This site on a Streptomyces RimJ/RimL family N-acetyltransferase poses a mixed chemical problem. A binder has to cover greasy helical side chains, satisfy the backbone amides of a neighboring strand, and accommodate the charged residues nearby.

The target sequence is: MASGACRSLARWAFDDAGLFRLELGHRVNNPASCRVAGAAGFAVEGLQRQKLEYDGVRHDVETHARLATDPEPAEAGRPARPPAT

The starting nanobody, numbered sequentially along the chain like the target, is: QVQLQESGGGLVQAGGSLRLSCAASGGTSGILATGWFRQAPGKEREFVAASLAGVDTTYYADSVRGRFTISRDNAKNTVYLEMNSLKPEDTAVYYCAAQRTLYLDMPVSDLYDFWGQGTQVTVSS

Predicted structure:
């Protein structure tokens, strides 16, 4: 899932559905999902030891949350200044 | 409590089409994803498709991509699964499921909090 979809879901959840808190999880050995969560403004909150099982193997889950009162992440994700040429 | 009610199952010939509906009622606030799983006799329940609330993001299992379409009518709190080009291998009980916590990994049934009772789809050869 791209971070844009996560941002759009959060905007809908806060603005249209009136939710206050959103929770998101992913396996710790999934750095792409960690980057998606961070870029969408979901702050890390903790670790759930061996929460998920796939094919007989248990995995730790990193947990994230975003609150309706958190700032929008767009300014944090702004592109770097173009290089001088 | 969130209640999910499936409808639209039945018997259809190979190559045919069906549309499943999943109507949600009760405290549906806070549901972030609604989707479909299926279970054939003697097999594990497997992911079919999912739709995120409030956005047009959808996911499909490889076995149904291009043949099945998930859609949503938020005014009716209803999610649909349009199944085309049906094969005997699609024969299963189809379950609607919903979750409040979003997981970015591949969907497994243990991540879903609410379940319907299922609707039978039978595809004859």
């Amino acid at each position: 899932m791209a971070s844009g979809a996560c941002r759009s879901l959060a905007r809908w959840a806060f603005d249209d559905a009136g939710l206050f808190r959103l929770e998101l999880g992913h396996r710790v050995n999934n750095p792409a999902s960690c980057r998606v969560a961070g870029a969408a403004g979901f702050a890390v909150e903790g670790l759930q030891r061996q929460k998920l099982e796939y094919d007989g193997v248990r995995h730790d889950v990193e947990t994230h949350a975003r609150l309706a009162t958190d700032p929008e992440p767009a300014e944090a994700g702004r592109p770097a200044r173009p290089p001088a040429t | 409590q969130v209640q999910l009610q499936e409808s639209g199952g039945g018997l259809v010939q190979a190559g045919g089409s069906l549309r499943l509906s999943c109507a949600a009622s009760g405290g549906t606030s806070g549901i972030l994803a609604t989707g479909w799983f299926r279970q054939a006799p003697g097999k594990e329940r497997e992911f079919v498709a999912a739709s995120l609330a409030g956005v047009d993001t959808t996911y499909y299992a490889d076995s149904v991509r291009g043949r099945f379409t998930i859609s949503r009518d938020n005014a009716k709190n209803t999610v649909y699964l349009e199944m085309n080009s049906l094969k005997p291998e699609d024969t299963a009980v189809y379950y609607c499921a919903a979750q409040r916590t979003l997981y970015l990994d591949m969907p497994v049934s243990d991540l879903y909090d609410f379940w319907g009772q299922g609707t039978q789809v039978t595809v004859s050869s």

All structures and outcomes here come from computation, and none has been measured.

In the starting model, CDR3 residues 102 and 104 form backbone hydrogen bonds with the target's E23 and G25, while CDR1 and CDR2 cover the target's M1, S8, L9, W12 and L22. This is the initial working design, against which candidates are compared until one replaces it.

The first candidate, G54Y/D105N, is predicted to bind far worse, and no reliable pose emerges. The binder's D105 normally forms a salt bridge with target R27 and hydrogen bonds to that residue's backbone and to target N30. Asparagine gives up the charge, while tyrosine adds bulk where glycine only grazes target W12. Either mutation could be responsible.

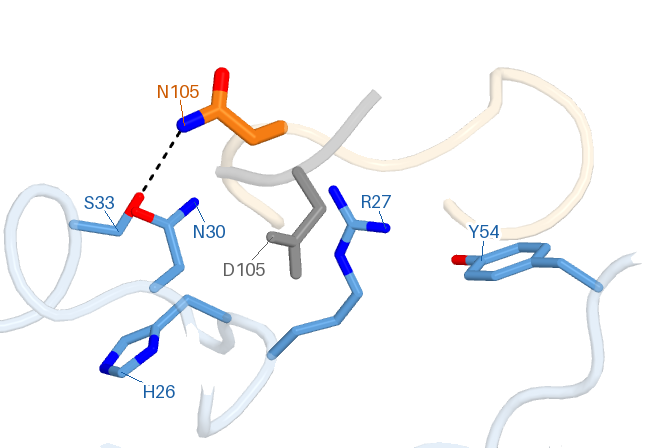
D105N is shown with target H26, R27, N30, S33 and Y54, with the old side chain in gray, the new one in orange and target residues in blue. Only one of the repeated predictions is pictured each time, with dashes for its possible hydrogen bonds; only those that persist from model to model count as bonds in the text.

G30R leaves predicted binding about the same. Glycine and arginine both just brush target L19, so the long charged side chain appears to find no partner. The working design stays as it is.

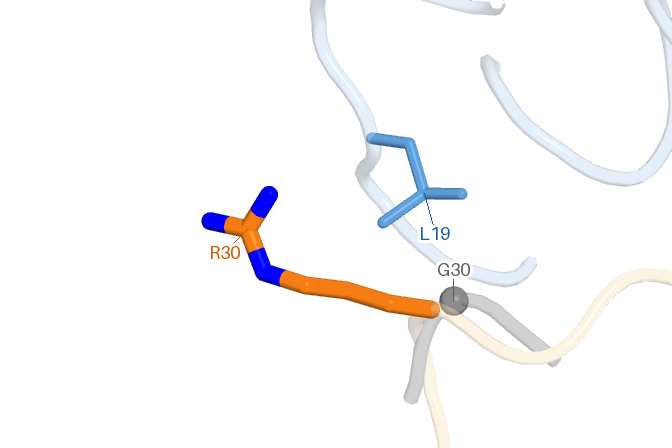
G30R is shown beside target L19.

With L102T/L111F, the modelled interface deteriorates sharply, leaving no dependable pose. In the working design, L102 rests on target M1 and bonds to the target strand, and L111 lies against target L52. A shorter, polar threonine might weaken the first contact, or a phenyl ring might crowd the second, but this candidate cannot separate them.

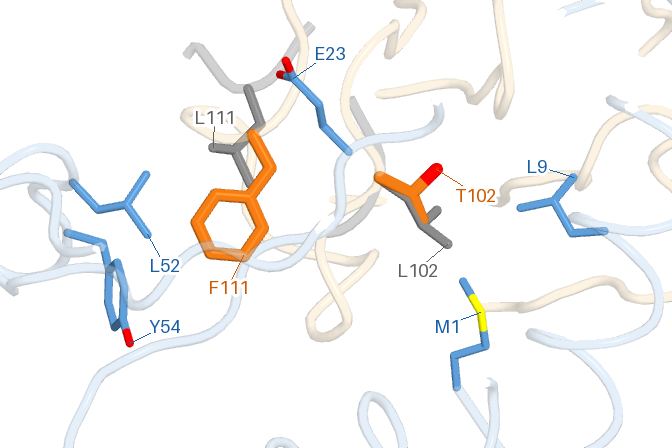
L102T/L111F is shown with target M1, L9, E23, L52 and Y54.

L102F underperforms in silico by a wide margin. The ring keeps the backbone bonds and the contact with target M1, and even reaches target L9 and L24, but the binder's M106 loses its backbone hydrogen bond to target Y54. Perhaps the larger side chain fits only by disturbing the rest of the loop.

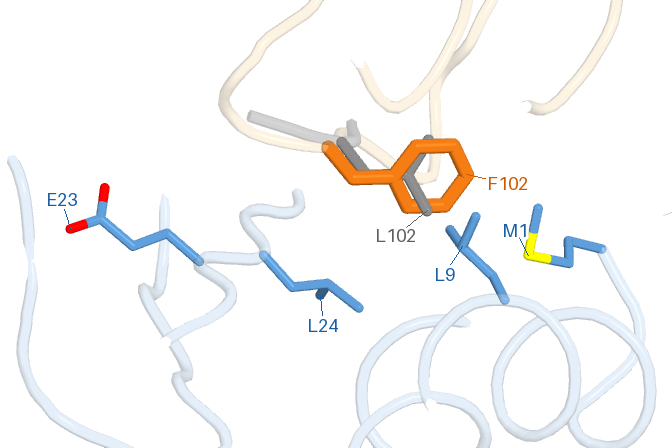
L102F is shown among target M1, L9, E23 and L24.

G30R/L52F is computed to be favorable and becomes the working design. R30 still only skims target L19, and F52 covers target M1 and L9 as leucine did. The binder's Y59 gains a hydrogen bond to the M1 backbone, and its L102 now meets target L24. Since G30R alone was neutral, the likely contributor is the aromatic ring, whose broad face should suit those aliphatic side chains.

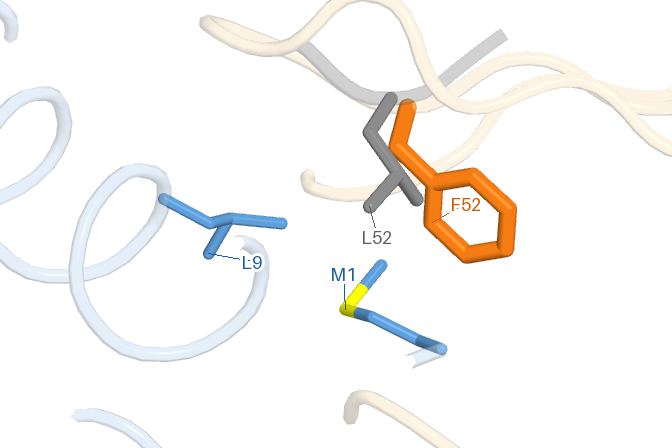
L52F is shown against target M1 and L9.

Next comes A33S, which is predicted to bind far worse and yields no trustworthy pose. The binder's A33 has no persistent contact with the target, so the contacts do not explain this result.

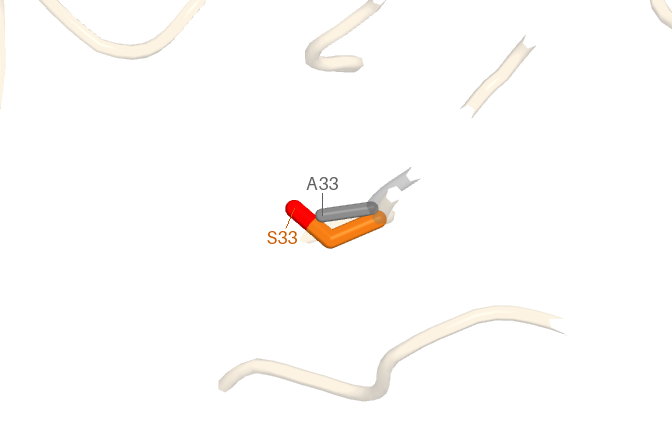
A33S is overlaid on the earlier design's pose, with no target residue close enough to draw.

For M106F, the modelled interface deteriorates. Methionine lies against target Y54 and hydrogen bonds to it through the backbone, whereas phenylalanine holds no lasting contact. The binder's D105 also leaves target H26, and new contacts with target V61 and L52 evidently fail to compensate. A flexible side chain may suit this part of the loop better than a rigid ring.

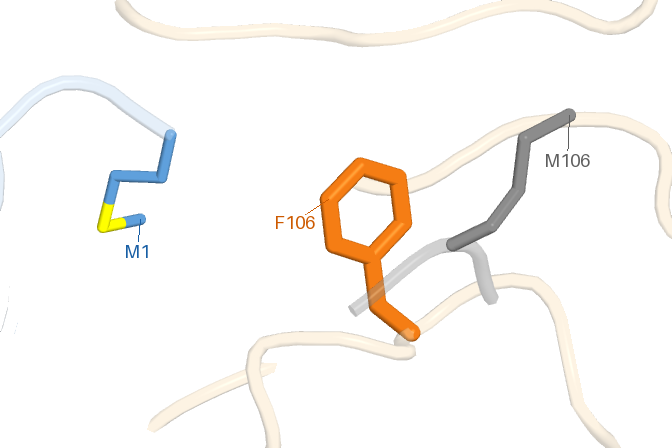
M106F is shown near target M1, with the old binder overlaid on the new pose.

L102G is computed to be strongly unfavorable. The backbone bonds to target E23 and G25 survive, but the side-chain contacts with target M1 and L24 disappear. The binder's L32 also loses target L9, and its M106 and D110 lose hydrogen bonds. Backbone pairing seems insufficient without a hydrophobic side chain to seat it.

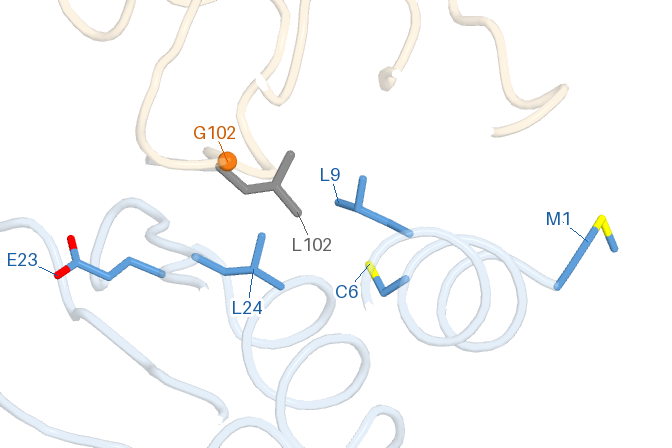
L102G is shown with target M1, C6, L9, E23 and L24.

R30K/A33S/F52Y/L111V outperforms the working design in silico and replaces it. The mutated positions keep their roles: K30 grazes target L19, S33 stays off the interface, Y52 covers target M1 and L9, and V111 touches target L52.

Around them, the binder's L102 shifts from target M1 to L9. Its Y103 trades a hydrogen bond with target K51 for one with Q48 and reaches V61, while its D110 loses a bond to the target E53 backbone. No single mutation can take the credit. A33S is tolerated here, so its earlier effect seems to depend on context.

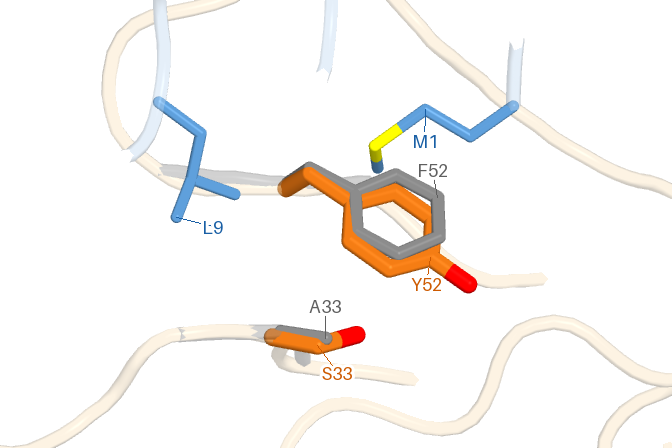
F52Y and A33S are shown with target M1 and L9.

On this background, L102G is predicted to bind far worse. Glycine keeps the strand bonds but gives up target L9 and L24, and the binder's L32 and L104 lose L9 and L24 respectively. Despite new contacts with target M1, removing this leucine appears to loosen the whole hydrophobic cluster.

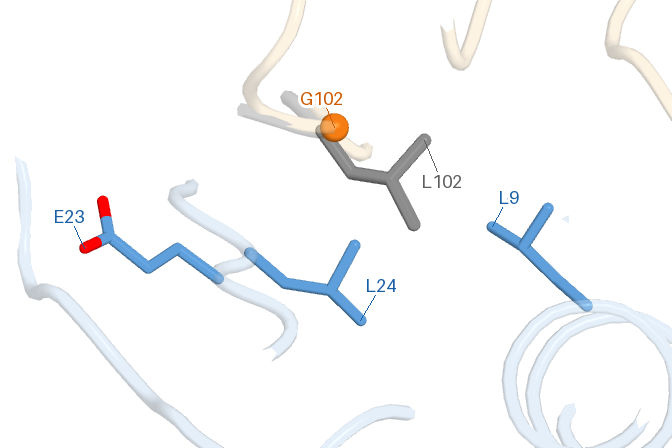
L102G is shown with target L9, E23 and L24.

S29F underperforms in silico. The binder's serine sits against target A17, but phenylalanine finds no stable contact. Instead, the binder's K30 meets A17 and its L32 reaches target W12, which suggests that CDR1 rearranges to accommodate the ring.

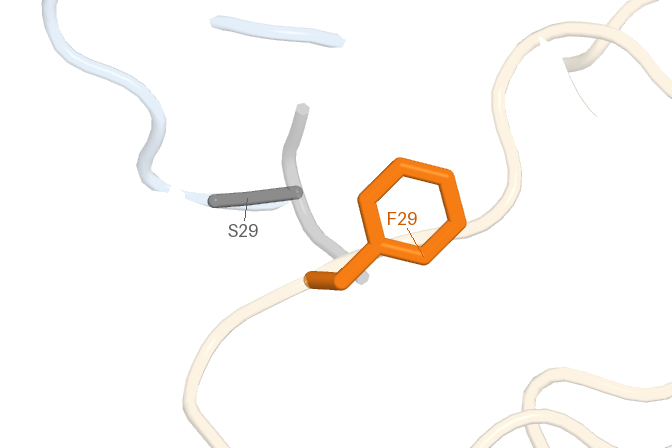
S29F is shown with the old binder overlaid on the new pose and no target residue close enough to draw.

T101V/Y103W makes little difference to predicted binding and is not carried forward. Valine keeps threonine's packing on target E23 and L24 but cannot hydrogen bond to E23. Tryptophan gives up target Q48 and K51, retains G25 and V61, and spreads onto H26, R27 and L52. The added packing may offset the lost polar bonds.

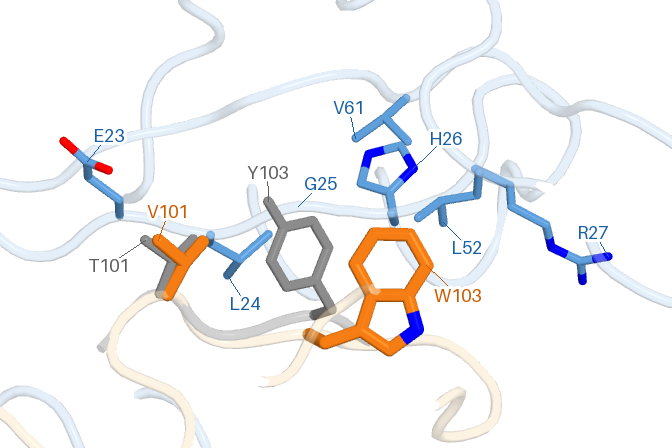
T101V/Y103W is shown with target E23, L24, G25, H26, R27, L52 and V61.

With V111S, the modelled interface improves, giving a new working design. Serine makes only glancing contact with target L52, where valine packed against it. The binder's neighboring D110 now settles onto that leucine, forms a hydrogen bond from its backbone to target K51, and regains its bond to the target E53 backbone. A small polar residue at 111 plausibly lets this stretch of CDR3 approach the strand more closely.

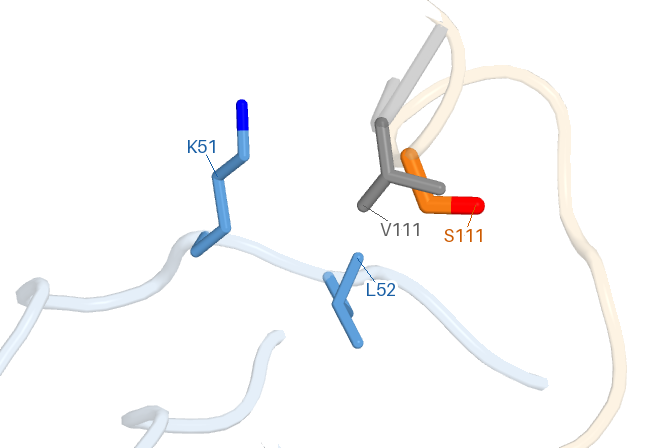
V111S is shown beside target K51 and L52.

K30S/Y52L/Y103F/V108D is computed to be strongly unfavorable. Position 30 remains marginal, but leucine at binder position 52 no longer holds target M1 and L9. F103 lacks the hydroxyl that bonded to target Q48, and D108 places a charge against target L52 and Y54. The binder's L102 also loses target L9 and L24. Several of these changes could hurt, and none is isolated.

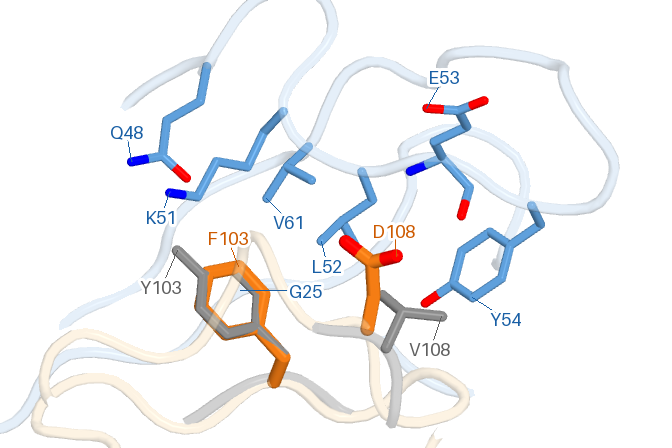
Y103F and V108D are shown with target G25, Q48, K51, L52, E53, Y54 and V61.

K30R/Y52F is computed to be roughly neutral, so the working design stands. Either basic residue only brushes target L19, and either ring covers target M1 and L9. This suggests that the ring at binder position 52 matters more than its hydroxyl.

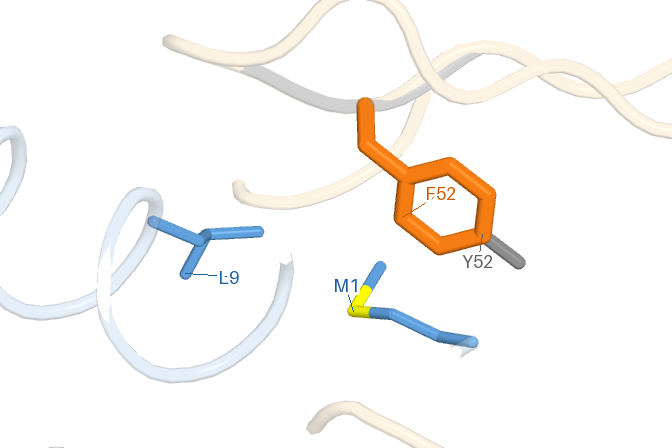
Y52F is shown against target M1 and L9.

L102G, applied to the design carrying S111, is predicted to bind worse. Once more the backbone bonds persist while the packing on target L9 and L24 is lost, and the binder's Y103 slips from target K51 toward L52. The penalty is smaller than before, possibly because the contacts around D110 help hold the loop.

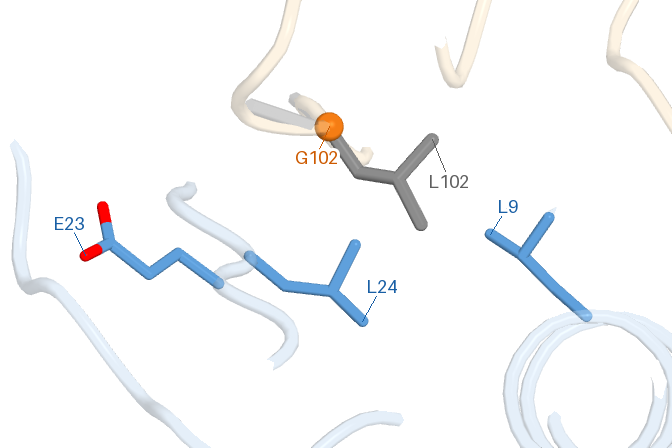
L102G is shown beside target L9, E23 and L24.

The best design overall is the one produced by V111S. It carries G30K/A33S/L52Y/L111S relative to the start and is predicted to bind far better, with a confidently modelled interface.

Its sequence is: QVQLQESGGGLVQAGGSLRLSCAASGGTSKILSTGWFRQAPGKEREFVAASYAGVDTTYYADSVRGRFTISRDNAKNTVYLEMNSLKPEDTAVYYCAAQRTLYLDMPVSDSYDFWGQGTQVTVSS

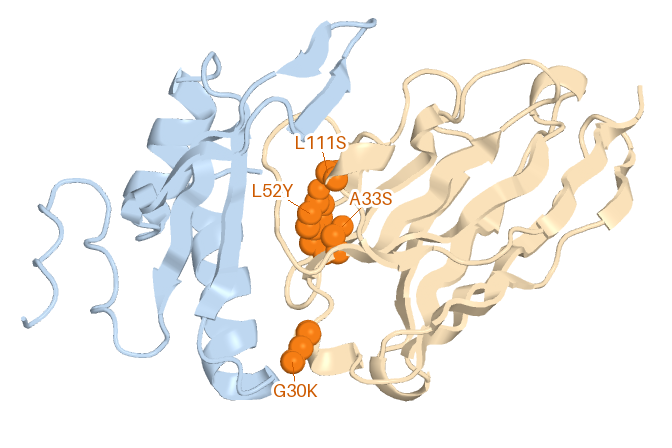
The final complex is shown with the target in pale blue, the binder in pale orange and the side chains that differ from the start as orange spheres.

For this target, the predictions favor a CDR3 that pairs with the strand at target E23 and G25 and backs that pairing with aliphatic side chains. Leucine is preferred at binder position 102, against target L9 and L24, with the binder's L104 alongside. An aromatic residue at binder position 52, either phenylalanine or tyrosine, is favored over target M1 and L9, flanked by the binder's L32, A53 and V55.

On the polar side, the best model keeps the binder's D105 paired with target R27, although that residue was never changed alone. It has an aromatic residue at 103, methionine at 106 and valine at 108, the last two against target Y54. The predictions favor serine at 111, which leaves the binder's D110 able to bond along target K51 to E53 and form a salt bridge with target R58, despite the nearby negative charge of E53.

Binder position 30 appears permissive, and position 33 seems to depend on context. The mutations the predictions advise against are glycine or phenylalanine at 102, and phenylalanine at 29 or 106.